The target is small ribosomal subunit protein bS18 from Candidatus Levybacteria bacterium.

Target sequence: MKKKQFKRPARKISVPKECYFCKEEKEPWYSDVASLQKFVTDRGKIVGRLRNGLCARHQRRLTFAIKHARIIALMPYTQRD

Starting minibinder: GMSTVERLKLLVKRLKEILKKNKFSKDDREDIELYIRYGEAYVGMAEKGEISEKAFSKAFEALVDIVEKAAERIEKDNGKAADELMEALDEVVQ

Backbone model:
């Protein structure tokens, strides 16, 4: 019995065409919380690469920067901290 | 044995030496320079008493892990530099 899932593509998801950090000519850094927060949901999850448009190297650097911001308590692991 | 702060200082020193000794792509050089900046920031926090031992140990472990991942990524294009990165990690992870 076939499922209907392949008949109903999801709505188009607007993904930036250019990596934010490449465009801004800057690097993710643990203390630049304003830039990092652009890529974290209200619940504190890091936005996946499919939705954020970052290149592979900047995704890697972003994840590392957010990890360190959390280690030194500049960013919460949750939205309400 | 070395303290974890002394281990991080050694890692930073070795990363700087490896950058001088080897040629890297722009992206790989920037990655290693970034890891050096993190190492220096954490050493500074530790020397000022601005970071707990627990947080410092987590930061050190995260930095070791990312350098190891970088060595694995670089290996195909620059095996000598990758070997030197792994050797530096062996020195600090006792």
């Amino acid at each position: 019995m076939k499922k209907k899932q392949f008949k109903r593509p999801a709505r188009k998801i607007s993904v930036p065409k250019e990596c934010y950090f490449c465009k801004e000519e800057k690097e993710p850094w643990y203390s630049d919380v304003a830039s990092l927060q652009k890529f974290v949901t209200d619940r504190g999850k890091i936005v996946g690469r499919l939705r954020n448009g970052l290149c592979a190297r900047h995704q890697r650097r972003l994840t590392f920067a957010i990890k360190h911001a959390r280690i030194i308590a500049l960013m919460p692991y949750t939205q309400r901290d | 044995g070395m303290s974890t702060v002394e281990r991080l200082k050694l890692l930073v020193k070795r990363l700087k030496e490896i950058l001088k000794k080897n040629k890297f792509s722009k992206d790989d050089r920037e990655d290693i320079e970034l890891y050096i900046r993190y190492g220096e920031a954490y050493v500074g926090m530790a020397e000022k008493g601005e970071i707990s031992e627990k947080a410092f140990s987590k930061a050190f472990e995260a930095l070791v892990d990312i350098v190891e991942k970088a060595a694995e990524r670089i290996e195909k294009d620059n095996g000598k530099a990758a070997d030197e990165l792994m050797e530096a990690l062996d020195e600090v992870v006792q």

All structures and outcomes here are computed predictions, unverified by measurement.

Within the binder, changing tyrosine 42 to asparagine greatly increased predicted affinity. On the binder's second helix, Tyr42 had rested against the target's His68 and hydrogen bonded to it. Asparagine kept the bond without the bulky ring, while binder Ala41 reached the target's Tyr30 and binder Ala62 its Phe64. The smaller residue may have let the helices settle differently. This became the working design.

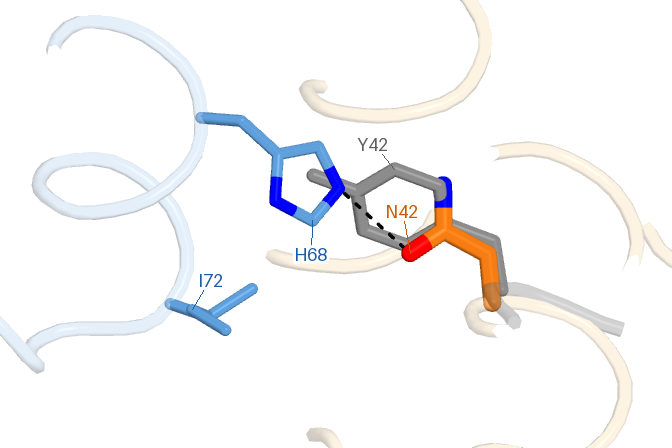
Tyrosine 42 (gray, the old side chain) to asparagine (orange, the new), beside target His68 and Ile72 (blue). Here and below, any dashes link polar atoms that lie close in one sampled model; the text counts only contacts that most of the models share.

Incorporating tyrosine 38 to phenylalanine and lysine 58 to glutamate was predicted to reduce affinity sharply. Tyr38 had nestled among the target's Trp29, Tyr30, Phe64 and His68, and Lys58 had leaned on its Ile71. The variant could not be placed reliably on the target, so contacts could not say whether the missing hydroxyl or the reversed charge mattered. Both changes were dropped.

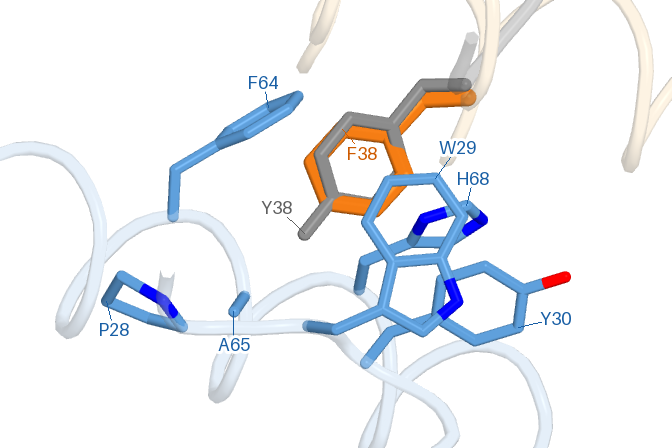
Tyrosine 38 to phenylalanine, with target Trp29, Tyr30, Phe64 and His68.

The alanine 62 to valine variant's affinity probably sank below that of the working design. This third-helix position still touched the target's Phe64 but traded its Lys67 for Ile71, and binder Ala41 lost target Tyr30. Perhaps the added bulk nudged the helices out of position. Alanine stayed.

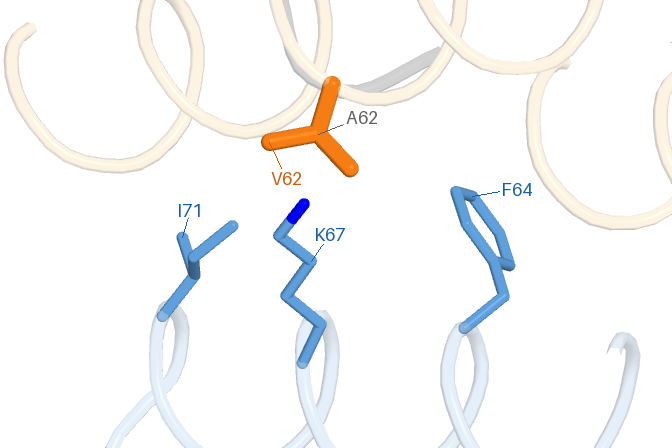
Alanine 62 to valine, with target Phe64, Lys67 and Ile71.

Introducing asparagine 42 to phenylalanine and leucine 63 to glutamine increased modelled affinity, and both were kept. Phe42 gave up the hydrogen bond but laid its ring against the target's Tyr30, His68 and Ile72. Where Leu63 had only grazed target Phe64, glutamine pressed against it and hydrogen bonded to target His68. The pair may have shared the work, one covering a nonpolar patch while the other took over the histidine bond.

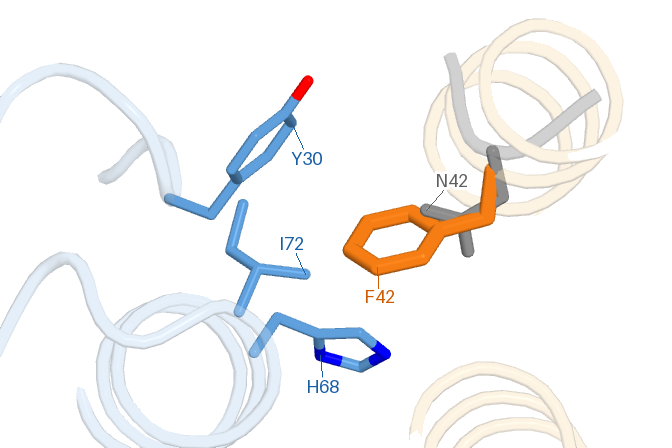
Asparagine 42 to phenylalanine, with target Tyr30, His68 and Ile72.

The mutant combining arginine 37 to valine with phenylalanine 42 to threonine was predicted to be strongly affinity-reducing and was discarded. Valine preserved the contact with target Trp29, but threonine left the target's Tyr30 and Ile72 and scarcely reached its His68. Binder Tyr35, Met45 and Ile51 lost contacts too. Losing the ring seems the likelier cause, though the trial did not separate the changes.

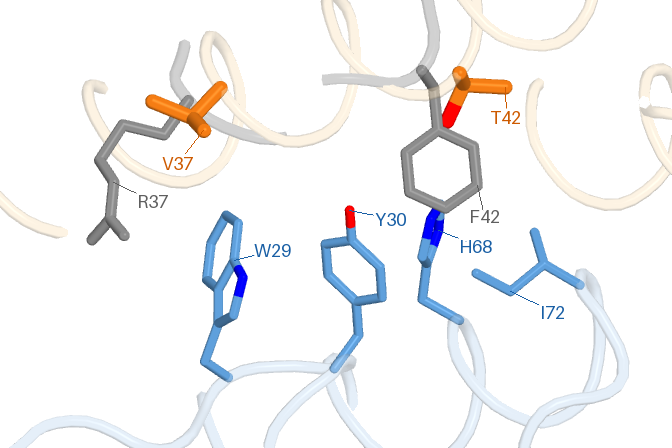
Phenylalanine 42 to threonine and arginine 37 to valine, with target Trp29, Tyr30, His68 and Ile72.

Changing alanine 62 to valine together with isoleucine 66 to alanine raised the binder's predicted affinity, and both joined the working design. Ala62 had touched just the target's Lys67, whereas valine added its Phe64 and His68. Ala66 still met target Phe64, and binder Tyr38 gained target Ala65. Positions 62 and 66 sit a helical turn apart, so trimming one may have made room for the other, although positions 42 and 63 had also changed since valine was first tried.

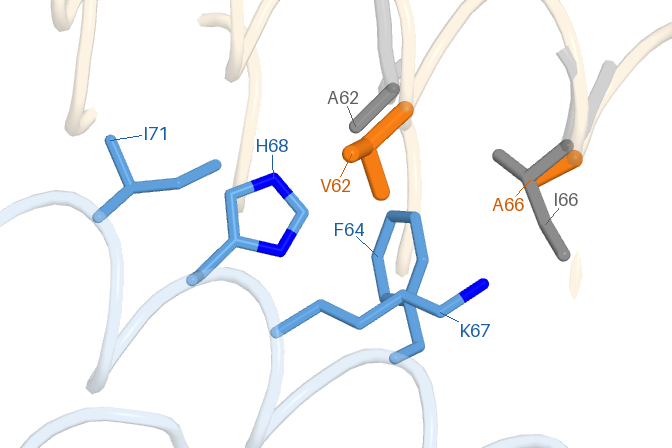
Alanine 62 to valine and isoleucine 66 to alanine, with target Phe64, Lys67, His68 and Ile71.

Incorporating tyrosine 35 to tryptophan and alanine 55 to leucine lowered expected affinity, so neither was retained. The extra bulk found no new partners: position 35 still lay against target Phe64, and position 55 still only brushed target Ile71. Meanwhile, binder Ile51 and Ala59 parted from the target's Ile72 and Ile71, respectively.

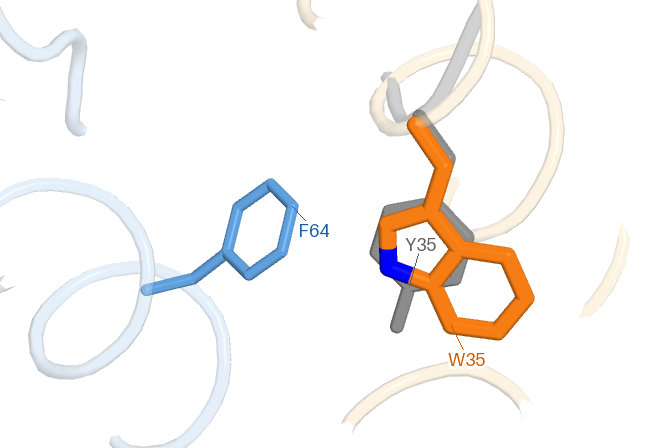
Tyrosine 35 to tryptophan, with target Phe64.

With glutamate 30 to aspartate and valine 62 to serine, affinity probably fell far below that of the working design, which stayed as it was. Asp30 kept the salt bridge to the target's Arg61 and added one to its Arg57, but binder Asp27 and Asp31 each lost a bridge to those arginines. Serine replaced valine's packing with hydrogen bonds to target Lys67 and His68. Such bonds compete with water and may have been poor compensation for nonpolar contact.

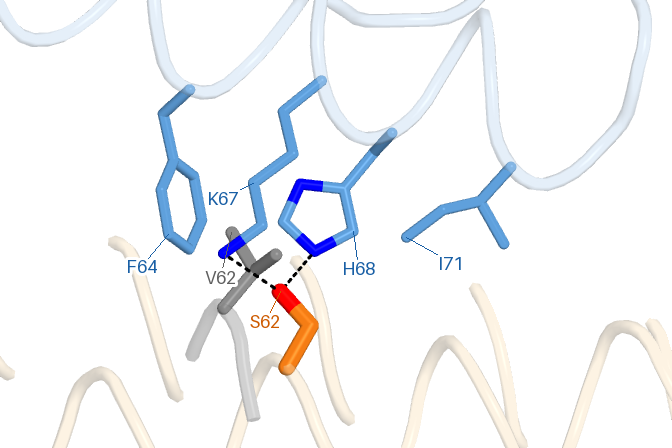
Valine 62 to serine, with target Phe64, Lys67, His68 and Ile71.

Introducing aspartate 27 to lysine and alanine 66 to asparagine greatly decreased computed affinity, and both were set aside. Asp27 had formed a salt bridge with target Arg57, and Ala66 had sat against target Phe64. No dependable bound arrangement emerged. A positive charge facing arginines and a polar amide facing a nonpolar ring are both plausible liabilities.

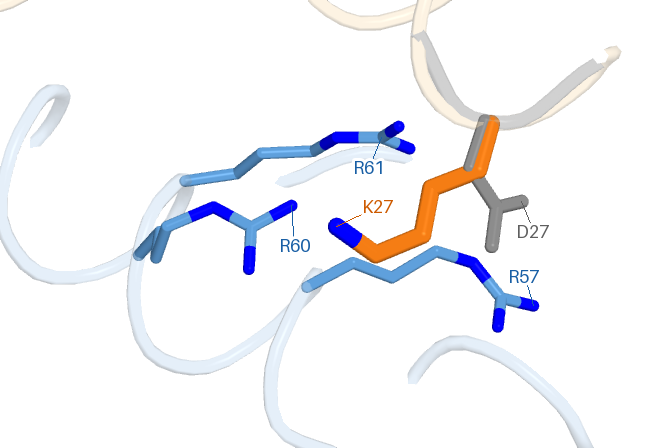
Aspartate 27 to lysine, overlaid on the working design's pose, with target Arg57, Arg60 and Arg61.

The tyrosine 35 to isoleucine, alanine 59 to phenylalanine mutant came out as affinity-reducing in the predictions and was not kept. Isoleucine hardly reached the target's Phe64, which tyrosine had covered, and position 59 switched from target Ile71 to His68. Binder Val62 lost the target's Lys67 and His68, suggesting that the new ring might have crowded its neighbor.

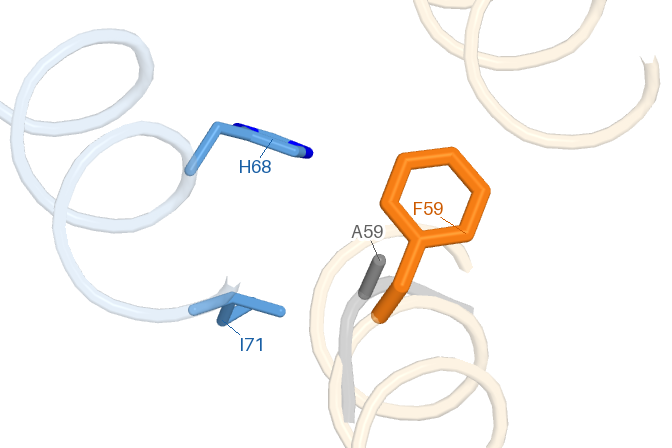
Alanine 59 to phenylalanine, with target His68 and Ile71.

On its own, the glutamate 30 to aspartate change did not appreciably alter predicted affinity. The shorter side chain lost its salt bridge to target Arg61, and binder Asp27 and Met45 each shed a contact. That bridge therefore seemed dispensable, and the earlier large drop more likely involved Ser62, alone or in combination. Glutamate remained.

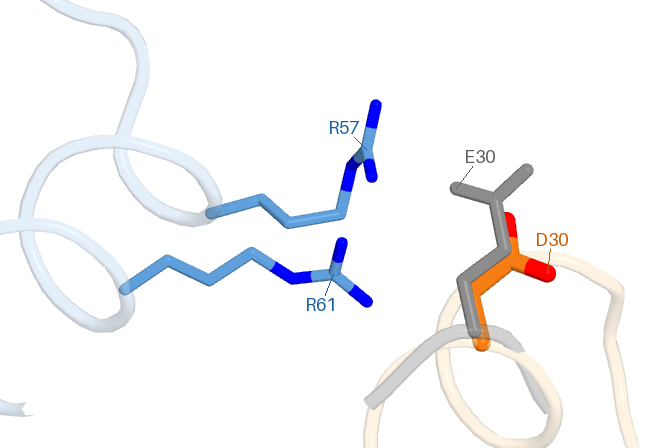
Glutamate 30 to aspartate, with target Arg57 and Arg61.

Incorporating valine 62 to alanine and glutamine 63 to leucine was predicted to reduce affinity, and neither went forward. Alanine kept the target's Lys67 but lost its Phe64 and His68, while leucine kept target Phe64 but could not hydrogen bond to the histidine. A new backbone hydrogen bond between binder Ala59 and target His68 apparently did not make up the difference.

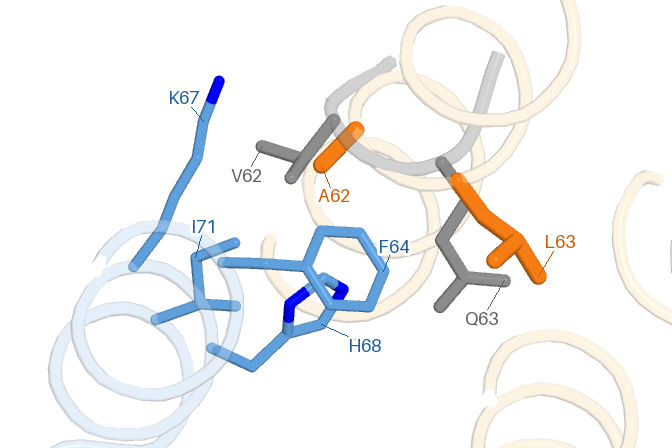
Valine 62 to alanine and glutamine 63 to leucine, with target Phe64, Lys67, His68 and Ile71.

The affinity of the arginine 37 to lysine, glutamine 63 to glutamate variant probably stayed about level, and the working design was left alone. Lysine lay against target Trp29 as arginine had. Glutamate only skimmed the target's Phe64 and His68, losing the hydrogen bond, while binder Leu34 picked up Phe64. The bond from position 63 thus did not appear essential.

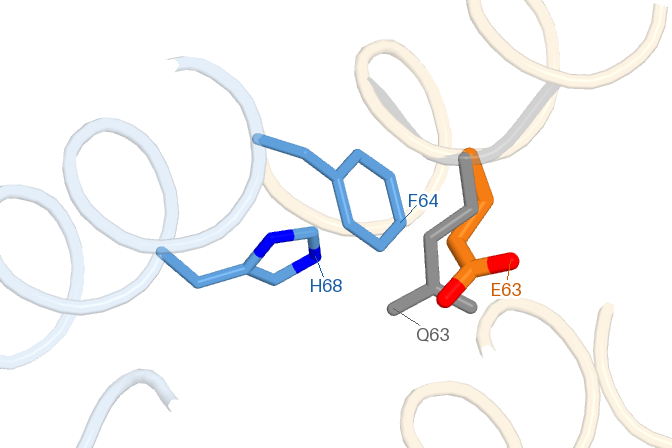
Glutamine 63 to glutamate, with target Phe64 and His68.

Introducing tyrosine 35 to phenylalanine and tyrosine 38 to serine cut modelled affinity steeply, and both were rejected. Phe35 maintained the contact with target Phe64. Ser38 still touched the target's Trp29 and Phe64 and hydrogen bonded to its His68, but lost its Ala65 and Tyr30, including a bond to the Tyr30 backbone. Removing a ring from this aromatic cluster was plausibly the main cost.

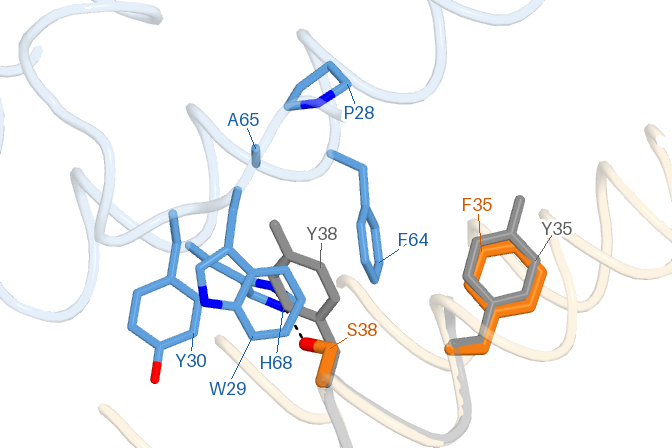
Tyrosine 38 to serine and tyrosine 35 to phenylalanine, with target Trp29, Tyr30, Phe64 and His68.

The mutant carrying tyrosine 38 to phenylalanine, methionine 45 to leucine and glutamate 75 to lysine was predicted to be affinity-enhancing and became the working design. Phe38 kept all of tyrosine's packing partners without the bond to the target's Tyr30 backbone. Leu45 withdrew from the target's Ile72 and mostly from its Tyr30, position 75 had no lasting contact before or after, and binder Ala41 gained target Trp29. These contacts do not readily explain the gain. The hydroxyl was dispensable here, though, which casts suspicion on Glu58 in the second trial.

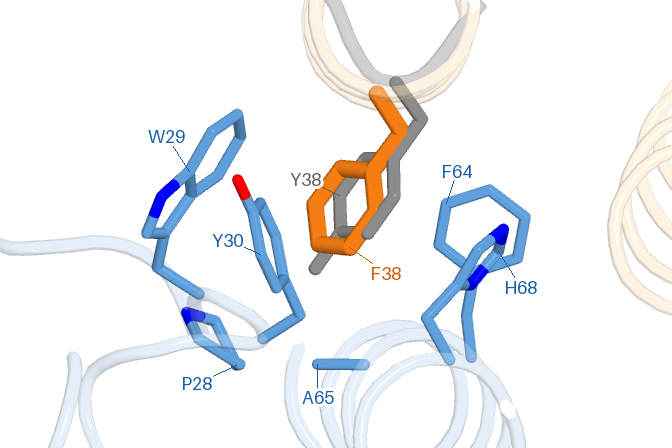
Tyrosine 38 to phenylalanine, with target Trp29, Tyr30, Phe64, Ala65 and His68.

Within the binder, changing phenylalanine 38 to alanine decreased predicted affinity. Alanine retained the target's Trp29 and Phe64 but not its Tyr30, Ala65 or His68, and binder Gln63 lost its hydrogen bond. This single change isolated the value of the ring, which stayed.

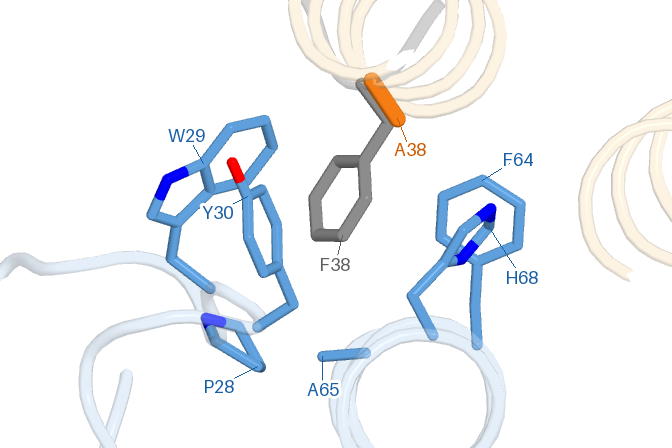
Phenylalanine 38 to alanine, with target Trp29, Tyr30, Phe64, Ala65 and His68.

Incorporating leucine 34 to isoleucine and valine 62 to leucine made little difference to expected affinity, and neither was adopted. Position 34 exchanged the target's Trp29 for its Phe64, while position 62 exchanged Phe64 for target Ile71. These conservative changes seem to have redistributed nonpolar contact without adding much.

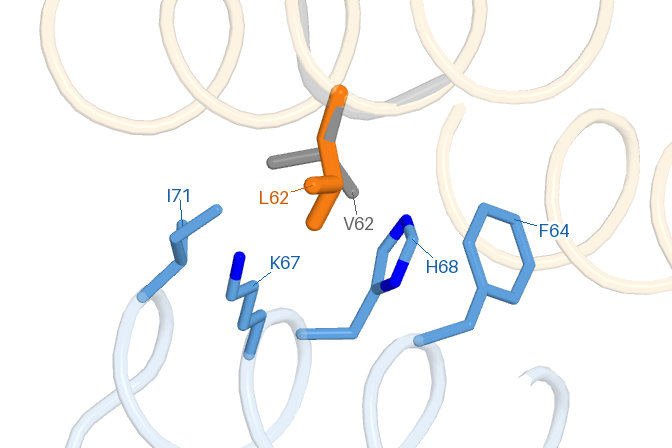
Valine 62 to leucine, with target Phe64, Lys67, His68 and Ile71.

With leucine 45 to tyrosine, valine 62 to phenylalanine and arginine 73 to glutamine, affinity probably sank far below that of the working design. Tyr45 gained a hydrogen bond to the target's Tyr30 and contact with its Ile72, and Gln73 removed a positive charge near its Arg60. However, Phe62 left target Phe64 for Ile71, and binder Ile51 lost target Ile72. The contacts do not clearly account for so large a drop, though two new rings may have crowded the interface. All three changes were dropped.

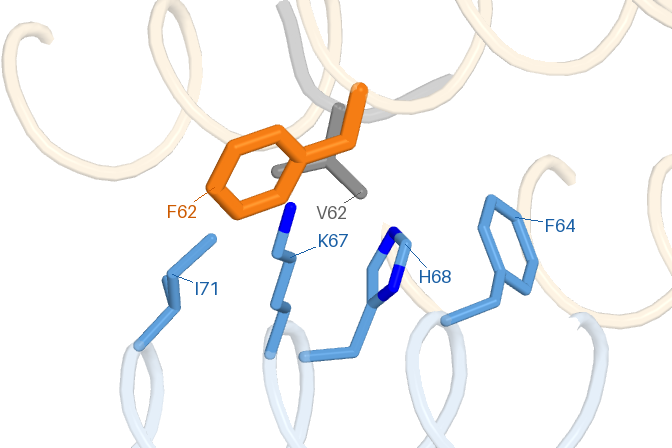
Valine 62 to phenylalanine, with target Phe64, Lys67, His68 and Ile71.

The best design overall, predicted to bind far better than the start, carried Phe38, Phe42, Leu45, Val62, Gln63, Ala66 and Lys75.

Final sequence: GMSTVERLKLLVKRLKEILKKNKFSKDDREDIELYIRFGEAFVGLAEKGEISEKAFSKAFEVQVDAVEKAAERIKKDNGKAADELMEALDEVVQ

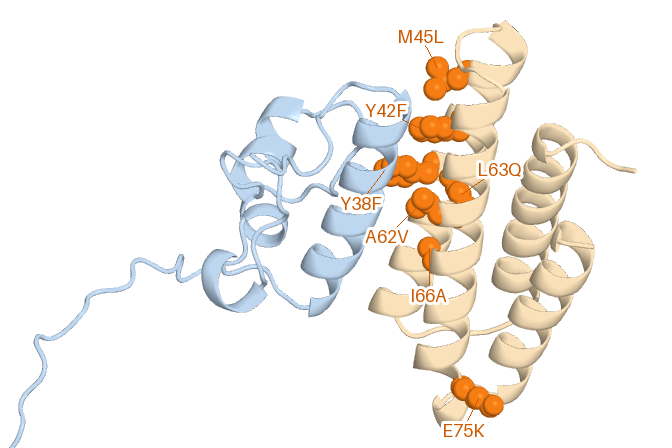
The final complex, with the target pale blue, the binder pale orange and side chains that differ from the start as orange spheres.

For this target, the predictions favor aromatic rings at binder positions 38 and 42, the first among the target's Trp29, Tyr30, Phe64, Ala65 and His68, the second across its Tyr30, His68 and Ile72. Around target Phe64, they favor keeping binder Tyr35 and pairing a medium-sized nonpolar residue at 62 with a small one at 66. Glutamine suits position 63, though its bond to target His68 appears optional. Acidic residues at binder positions 27, 30 and 31 complement the target's Arg57, Arg60 and Arg61, with some freedom in length at 30.

The predictions argue against a small side chain at binder position 38. Less certainly, since these came with other changes, they also disfavor threonine at 42, serine or phenylalanine at 62, asparagine at 66 and charge reversals at 27 or 58.